A Nanobody Against a HemK-Related Putative Methylase

The target is a HemK-related putative methylase from the archaeon Nanosalinarum sp., and the chain used may be one domain of it. Enzymes of the HemK family transfer methyl groups from S-adenosylmethionine to protein release factors. All structures and outcomes here are predictions from a computational model; no assay was run, and whether any design really binds is unknown.

Target sequence: MVYRPREDSRLLKQAVTSLDLEDKKFLDMGTGTGYIAEAALEQGADVTAVDIDPEAVDRARDRLPSNADVIQSDLFTDVQNDFDVMAFNPPYLPESRGGSTATVSGRDGARVSQRFLGECTDHLEDDGVVVLVVSSRNGLATEGFETLCATDLWFERLKVVRVQDRF

Starting nanobody, 121 residues: QVQLQESGGGLVQPGGSLRLSCAASGRTFGATAMSWFRQAPGKEREFVAVAYWRLGLTFYADSVQGRFTVSRDDAKNTVYLQMNSLKPEDTAVYYCAITISGRRSDRLIYWGQGTQVTVSS

Structure prediction before any mutation:
């Protein structure tokens, strides 16, 4: 059983392409291969793609055109710009940090999301939005937030929610 | 600085309810989140819930989801933890914490003194 390698990314892409991104400053946090960043570029966004993994940064730089800004950073540590739209797909199954065996649970995935959510509002433009992949099993309460798209998996529901800065 | 005062703890029967309050005073400008943690005797402090100030999102630990609810009263600088369907394993000292954005990568965390919750059959 292959857990979430393509379904969460496809769902996030579906949500991103439903947005009006023309001339918007767009952040792809945890860009990996640049899959979401590429979709946002095709929608006319000004794209910054971020990953902590230098190999992911290299792959994204090779894939994306030169007008995309690809940055190695631990979340926002080395990010100085502000954005109209941020896309984030938190780790669904936590991975070992630096290659060591990790003590891992859904709670560890929630910790990465908590760090992102605690940092991101300092980098949002006025009326900025966060597009966030959530699982029915990760402890995030999303009542009252717009669901852009959703899909059912084996024993969970994935959805992409739109979250707006309330200030 | 910031001071936090929890209240609302006590003794309750299994299946009962309590509401904890955490009142913040001092300089809370830059607050990003308020959290609840708990520590049972002989155990490490564990996460219970967090409420994000600007985004309005909340996270809950698996063990309390569906039973506990975080809410806010911004006028009083107070966060509440409504605890329903309490179980003996919820017995702990409950702490609130506030996270304030300092410099770029720095965060300041201030802790309350804690309030005892005892669920006894």
């Amino acid at each position: 059983m292959v857990y979430r390698p393509r379904e969460d990314s496809r769902l996030l892409k579906q949500a991103v392409t439903s947005l009006d991104l023309e001339d918007k400053k767009f952040l792809d946090m945890g860009t990996g291969t640049g899959y979401i960043a590429e979709a946002a570029l095709e929608q006319g966004a000004d794209v910054t793609a971020v990953d902590i993994d230098p190999e992911a940064v290299d792959r994204a730089r090779d894939r994306l055109p030169s007008n995309a800004d690809v940055i190695q950073s631990d979340l926002f540590t080395d990010v100085q710009n502000d954005f109209d739209v941020m896309a984030f797909n938190p780790p669904y199954l936590p991975e070992s940090r630096g290659g060591s065996t990790a003590t891992v649970s859904g709670r560890d995935g929630a910790r990465v999301s908590q760090r992102f959510l605690g940092e991101c509002t300092d980098h949002l433009e006025d009326d900025g939005v966060v597009v966030l992949v959530v699982s029915s099993r990760n402890g995030l309460a999303t009542e009252g937030f717009e669901t852009l798209c959703a899909t059912d998996l084996w024993f969970e529901r994935l959805k992409v929610v739109r979250v707006q800065d309330r200030f | 600085q910031v001071q936090l005062q929890e209240s609302g703890g006590g003794l309750v029967q299994p299946g009962g309810s309590l509401r904890l309050s955490c009142a913040a005073s001092g300089r809370t400008f830059g607050a990003t989140a308020m959290s609840w943690f708990r520590q049972a005797p002989g155990k490490e402090r564990e996460f219970v819930a967090v409420a994000y100030w600007r985004l309005g999102l909340t996270f809950y630990a698996d063990s309390v989801q569906g039973r506990f609810t975080v809410s806010r009263d911004d006028a009083k600088n107070t966060v509440y933890l409504q605890m329903n369907s309490l179980k003996p394993e919820d017995t702990a000292v409950y702490y609130c914490a506030i996270t304030i954005s300092g410099r770029r990568s720095d965060r300041l965390i201030y802790w309350g003194q804690g309030t005892q919750v005892t669920v006894s059959s």

Numbering runs sequentially along each chain, not by an antibody scheme. The site centred on the target helix from A110 to H123, flanked by the loop around G139 to F145 and the segment from V163 to F167. It mixed greasy residues (L117, L140, F145, V163) with acidic ones (E119, D122, D165). In the starting model, the nanobody's second loop did most of the work. Y52, L55, L57 and F59 lay against the helix and its surroundings, while R54 paired with D165. In the third loop, S101 hydrogen-bonded to D122 and R107 formed a salt bridge with E119.

1. The first design carried Y52L/L55G/R107G, two mutations in the second loop and one in the third. Together they were predicted to be damaging, and the starting design remained the incumbent. Y52 had touched Q114, L117 and G118 and hydrogen-bonded to the backbone of Q114; L55 had covered L117, T121 and V163; R107 had paired with E119. The model gave no dependable placement for the replacements. Glycine has no side chain to offer, so lost contact at 55 and lost charge at 107 may both have contributed.

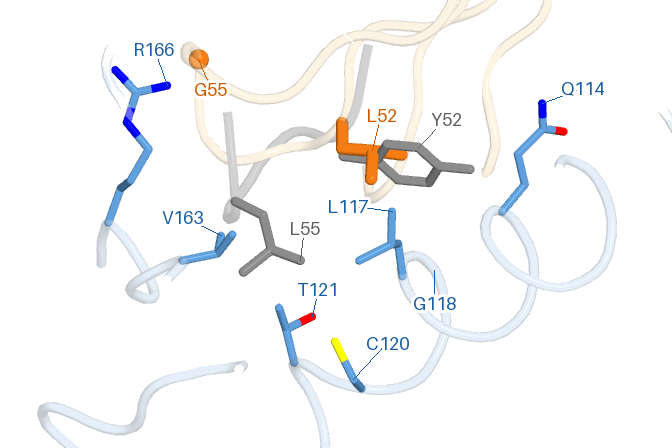
Y52L and L55G laid onto the earlier design's pose, with the old side chains in gray, the new ones in orange and target residues including Q114, L117, T121 and V163 in blue. Only one of the repeated predictions is pictured each time, with dashes for its possible hydrogen bonds; the text goes by what most predictions agree on, which may be fewer bonds.

2. Next came Y52H/L55I/S101K. This design was less likely to bind, by the model, and the incumbent stood. The mutations replaced a tyrosine on the helix, a leucine over L117, T121 and V163, and a serine hydrogen-bonded to D122. The new contacts could not be read with confidence. Isoleucine is as greasy as leucine, so lost greasiness at 55 does not account for the result, and the three effects cannot be separated.

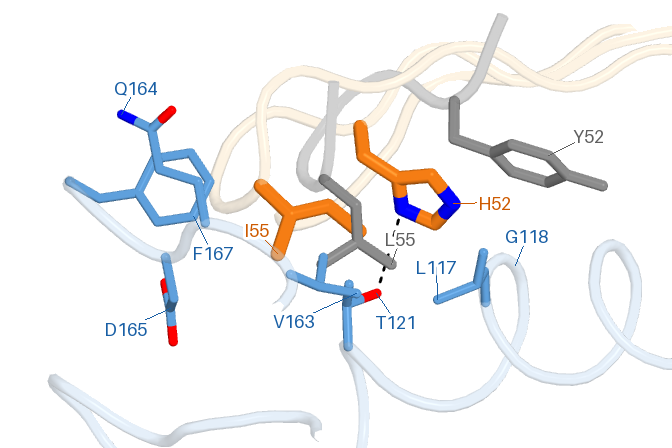
Y52H and L55I, shown with target residues including L117, G118, T121 and V163.

3. T32V/Y52F altered the first and second loops. The predicted effect was positive, and this design became the incumbent. T32 had made only marginal contact with G118, whereas V32 rested against it. F52 kept its contacts with Q114, L117 and G118 but gave up the tyrosine's hydrogen bond to the Q114 backbone. Elsewhere, F59 lost G139, and R72 and R107 no longer sat close to the like-charged R166 and R115. A plausible reading is that greasier side chains suited this stretch of helix, though the pair was not tested separately.

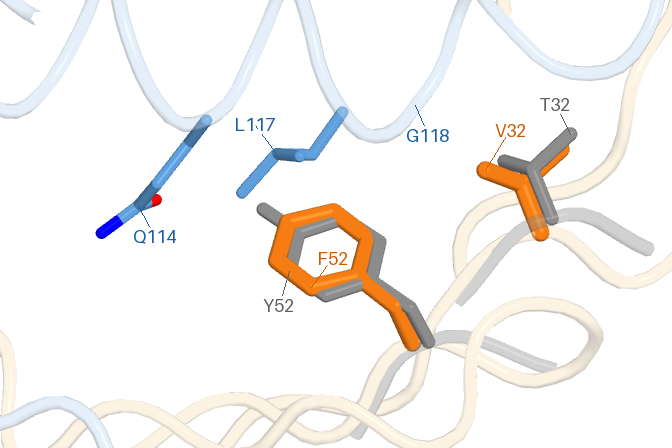
T32V and Y52F, shown with target residues Q114, L117 and G118.

4. F52M/L55R was then made in the incumbent. It was predicted to be strongly damaging and was not carried forward. F52 had lain on Q114, L117 and G118, and L55 on L117, T121 and V163; neither replacement had a trustworthy modelled position. Arginine would have brought a positive charge to a largely greasy contact, which may be part of the reason, but methionine also removed an aromatic ring.

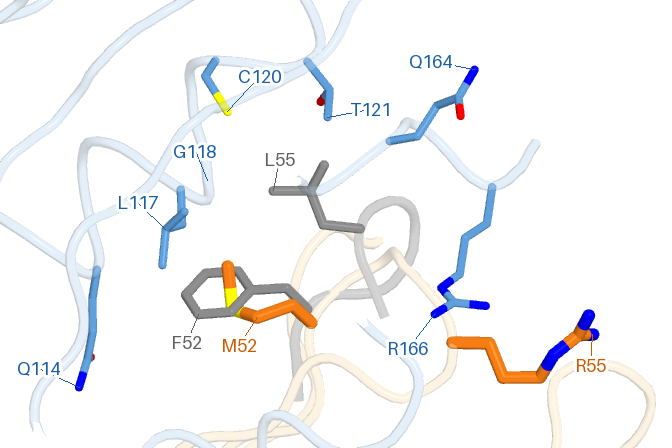
F52M and L55R laid onto the earlier design's pose, with target residues including Q114, L117, G118 and T121.

5. L55H/G56T changed two neighbours in the second loop. By the model, the design was much less likely to bind, so the incumbent was kept. L55 had covered L117, T121 and V163, while G56 had only grazed F145 and R166. The variant's own contacts were too uncertain to interpret. Histidine is more polar than leucine and probably a poorer match for L117 and V163, but the threonine may have contributed too.

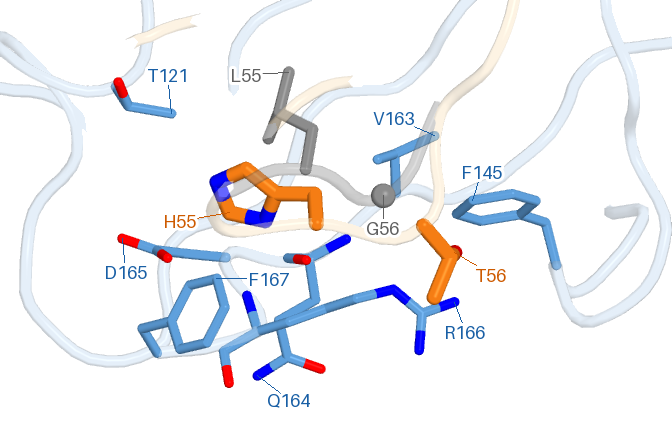
L55H and G56T laid onto the earlier design's pose, with target residues including T121, F145, V163 and R166.

6. V32T/G56D restored the starting threonine at 32 and placed an acid at 56. The predicted effect was strongly negative, leaving the incumbent unchanged. V32 had rested on G118, and G56 had lain at the edge of F145 and R166. No reliable contacts were modelled for either new residue. An acid near R166 might have been expected to help, so simple charge pairing does not explain the drop.

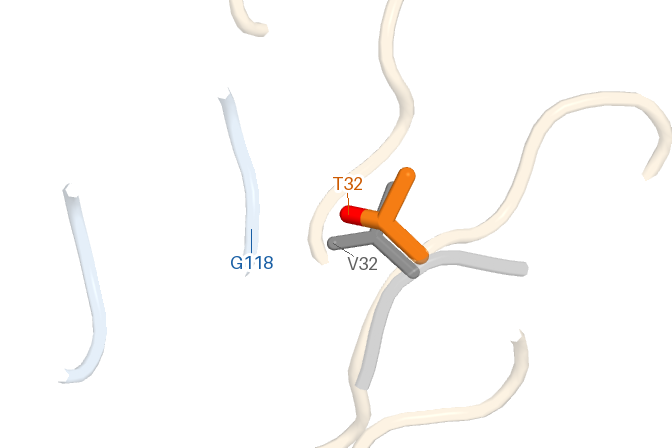
V32T, shown beside target residue G118.

7. In F52Y/L55M, the starting tyrosine returned at 52 and methionine replaced leucine at 55. The combination was predicted to be highly damaging, and the incumbent held. The residues replaced had touched Q114, L117 and G118 from position 52, and L117, T121 and V163 from position 55. How the new side chains would sit was unclear. Methionine is itself greasy, so polarity at 55 cannot be the cause; the contacts leave the size of the loss unexplained.

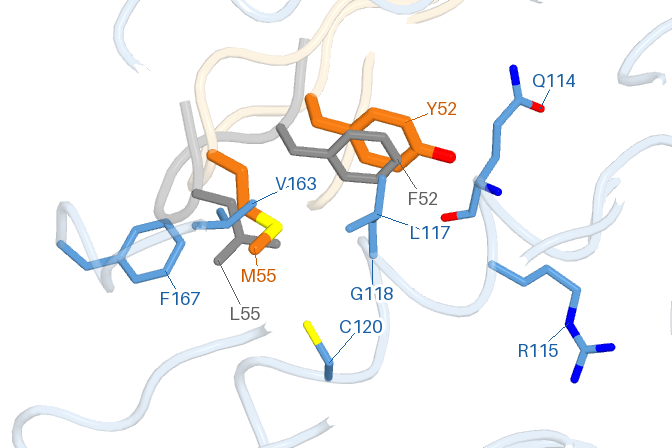
F52Y and L55M, shown with target residues including Q114, L117, G118 and V163.

8. V32M/T58M put methionine in the first loop and near the end of the second. The design was less likely to bind, according to the model, and was set aside. V32 had sat against G118, and T58 had shared a backbone-to-backbone hydrogen bond with A141. Neither methionine was placed confidently. The bond at 58 does not use the side chain directly, so its chemistry offers no clear reason for the loss.

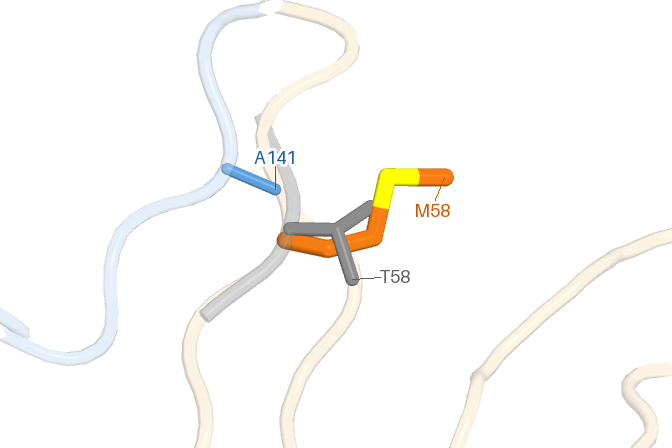
T58M, shown beside target residue A141.

9. R54F/F59L replaced a charged residue and an aromatic one in the second loop. A large negative effect was predicted, and the incumbent was retained. R54 had formed a salt bridge with D165, touched T121 and F167, and shared a backbone hydrogen bond with R166; F59 had touched L117 and L140. The variant's interface was not resolved with confidence. Phenylalanine cannot pair with the charge on D165, which is a likely contributor, but the share due to F59L is unknown.

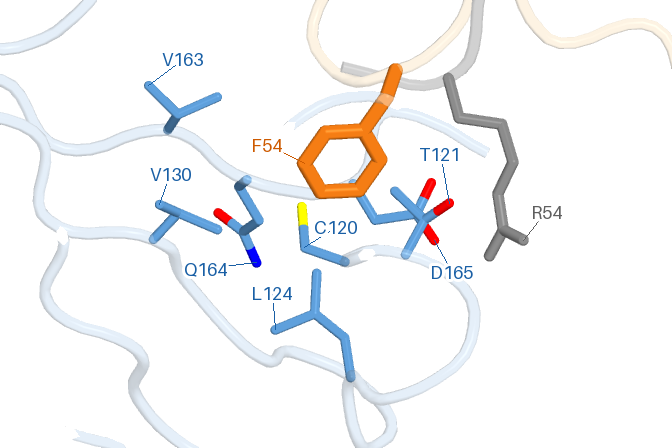
R54F laid onto the earlier design's pose, with target residues including T121, L124, V163 and D165.

10. T58I/R103G/S105G combined one second-loop mutation with two in the third loop. The set was predicted to be advantageous and became the new incumbent. I58 kept the backbone hydrogen bond with A141 that T58 had made. Positions 103 and 105 had no lasting contact with the target before or after. The listed contacts therefore do not explain the gain, nor do they show which mutation mattered.

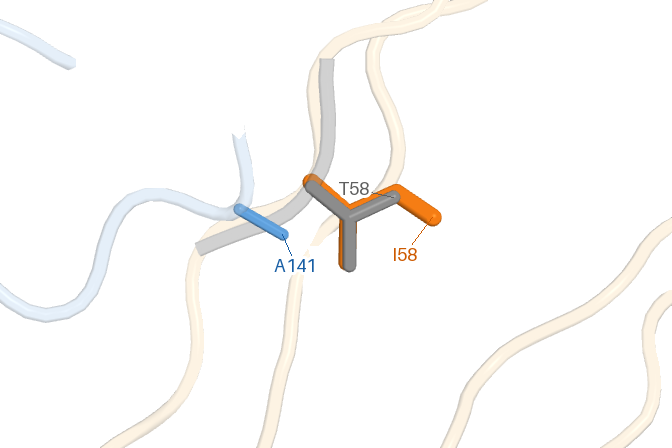
T58I, shown beside target residue A141.

11. G30N/A33S/W53L altered two first-loop positions and one in the second. This design was more likely to bind, by the model, and replaced the incumbent. Neither 30 nor 33 touched the target consistently in either version. W53 had only brushed F167, and L53 lost even that. The improvement must have come from something the contacts do not reveal, and credit cannot be divided among the three.

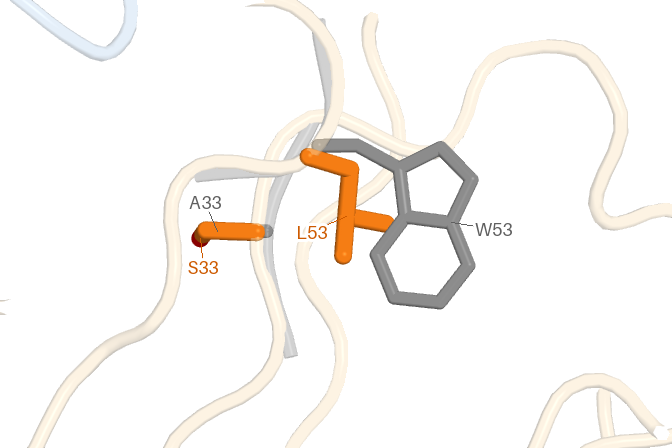
A33S and W53L, with no target residue close enough to be drawn.

12. F52Y/L57F/F59L reworked three side chains facing the target. The combination was predicted to be damaging, so the incumbent stayed in place. Y52 regained a hydrogen bond to the Q114 backbone and kept L117 and G118. F57 reached L132 and V161 but lost L140; L59 gave up S113 and L117 for Q114 and G139. V50 also lost Q114, while R104 gained contacts with Q80, D82 and H123. Contacts were exchanged as much as lost, so they do not clearly explain the result.

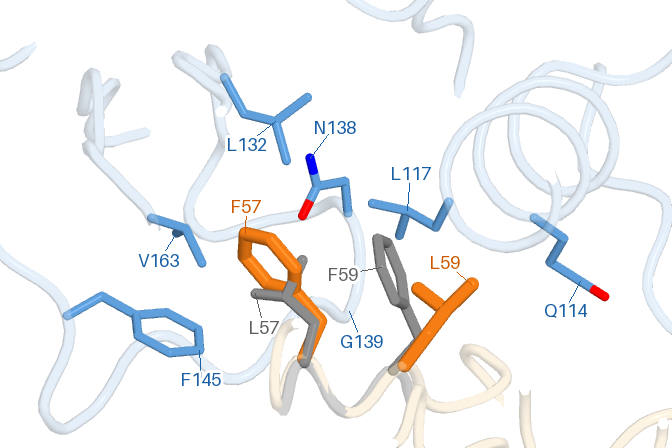
L57F and F59L, shown with target residues including Q114, L117, L132 and V163.

13. L57A/I58T shortened one side chain and restored the starting threonine at the next position. The predicted effect was negative, and the incumbent survived. L57 had touched L117, L140, F145 and V163; A57 kept only F145. T58 retained the backbone hydrogen bond with A141, and R54 picked up contact with L124. Alanine's small side chain probably left much of the greasy surface uncovered, although I58T may have added to the loss.

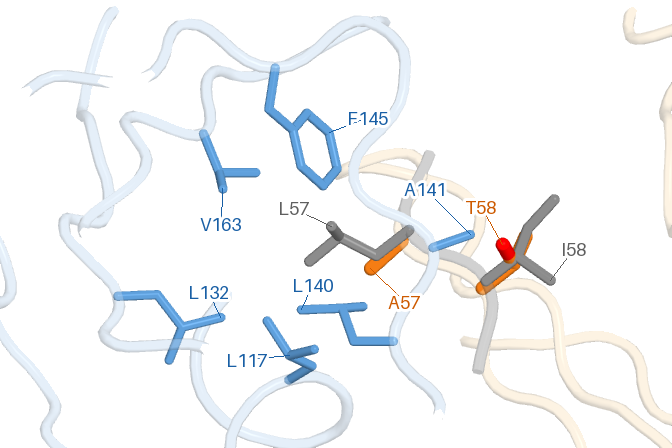
L57A and I58T, shown with target residues including L117, L140, A141, F145 and V163.

14. F29E/G102V changed one residue in the first loop and one in the third. The model rated the pair advantageous, and it became the incumbent. Neither position had a lasting target contact before or after. Nearby in the third loop, however, R104 now formed a salt bridge with D82 and hydrogen bonds to the backbones of Q80 and D122. Opposite charges make the D82 pairing favourable, but whether either mutation brought it about remains open.

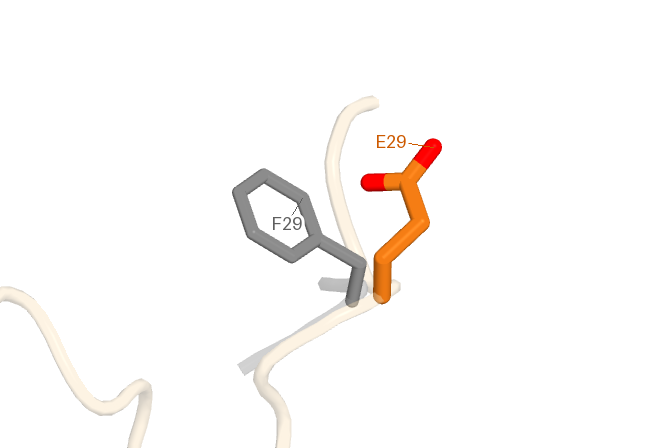
F29E, with no target residue close enough to be drawn.

15. R54Y/G56Y/F59I replaced three residues of the second loop. The design was much less likely to bind, by the model, and was rejected. R54 had paired with D165 and touched T121 and F167; G56 had lain near F145 and R166; F59 had spread over A110, S113, Q114, L117 and L140. None of the substitutes had a dependable position. Tyrosine, like the phenylalanine tried earlier, cannot supply arginine's charge to D165, though the other two mutations may also have done harm.

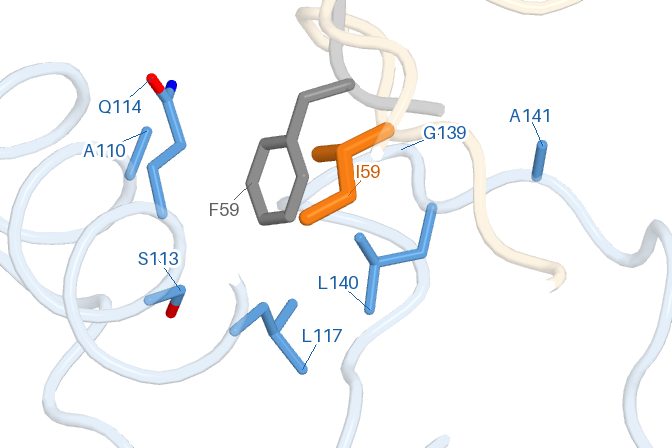
F59I, shown with target residues including A110, Q114, L117 and L140.

16. L57V/R107K made two conservative substitutions. They were nevertheless predicted to be damaging together, and the incumbent was unchanged. V57 kept L117, L140 and F145 but lost V163. K107 held the salt bridge with D122 but not arginine's hydrogen bond to the G118 backbone. R104 also lost Q80 and H123, and G105 lost its backbone hydrogen bond to D122. Lysine keeps the charge but has fewer hydrogen-bonding groups, which may account for part of the drop.

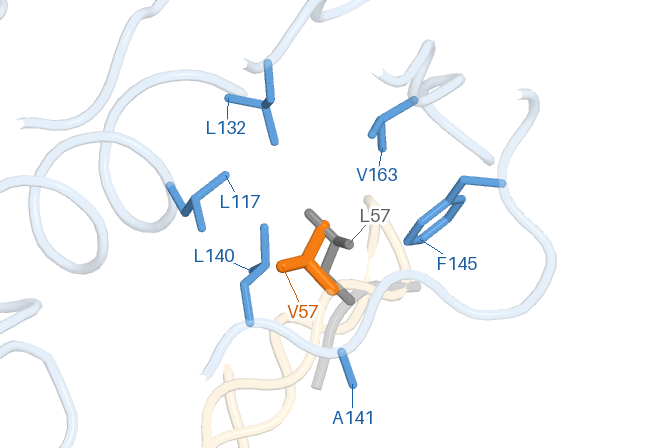
L57V, shown with target residues including L117, L140, F145 and V163.

The best design overall was the one from paragraph 14. It carried F29E/G30N/T32V/A33S/Y52F/W53L/T58I/G102V/R103G/S105G and was predicted to be far more likely to bind than the starting design, with moderate confidence in its interface.

Final sequence: QVQLQESGGGLVQPGGSLRLSCAASGRTENAVSMSWFRQAPGKEREFVAVAFLRLGLIFYADSVQGRFTVSRDDAKNTVYLQMNSLKPEDTAVYYCAITISVGRGDRLIYWGQGTQVTVSS

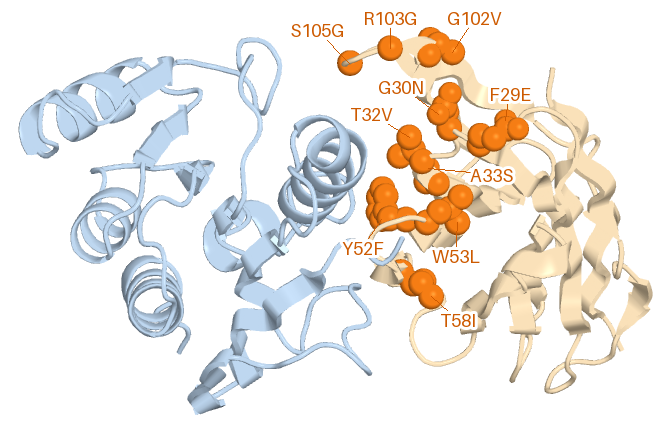
The whole final complex, with the target in pale blue, the binder in pale orange and the side chains that differ from the start as orange spheres.

What this target wants from a binder, as far as the predictions show, is a greasy second loop framed by positive charge. They favor phenylalanine at 52 against Q114, L117 and G118, and leucine at 55 and 57 over the greasy patch formed by L117, V163 and their neighbours. Phenylalanine at 59 and valine at 32, against G118, complete that surface. Every replacement tried at 55, 57 and 59 accompanied a loss, including greasy ones, so greasiness alone was not enough. Arginine at 54 suits D165, and neither aromatic substitute fared well. In the third loop, the final model used R104 for D82 and R107 for D122, and the predictions favor keeping both arginines.

Glycine at 56 is best left alone, and isoleucine at 58 is reasonable, since the backbone bond to A141 persisted with it. What to avoid is charge or polarity at 55, a shortened side chain at 57, and loss of the arginine at 54. These lessons remain provisional: every design combined mutations, so no single change was isolated, and several gains came from positions that did not touch the target.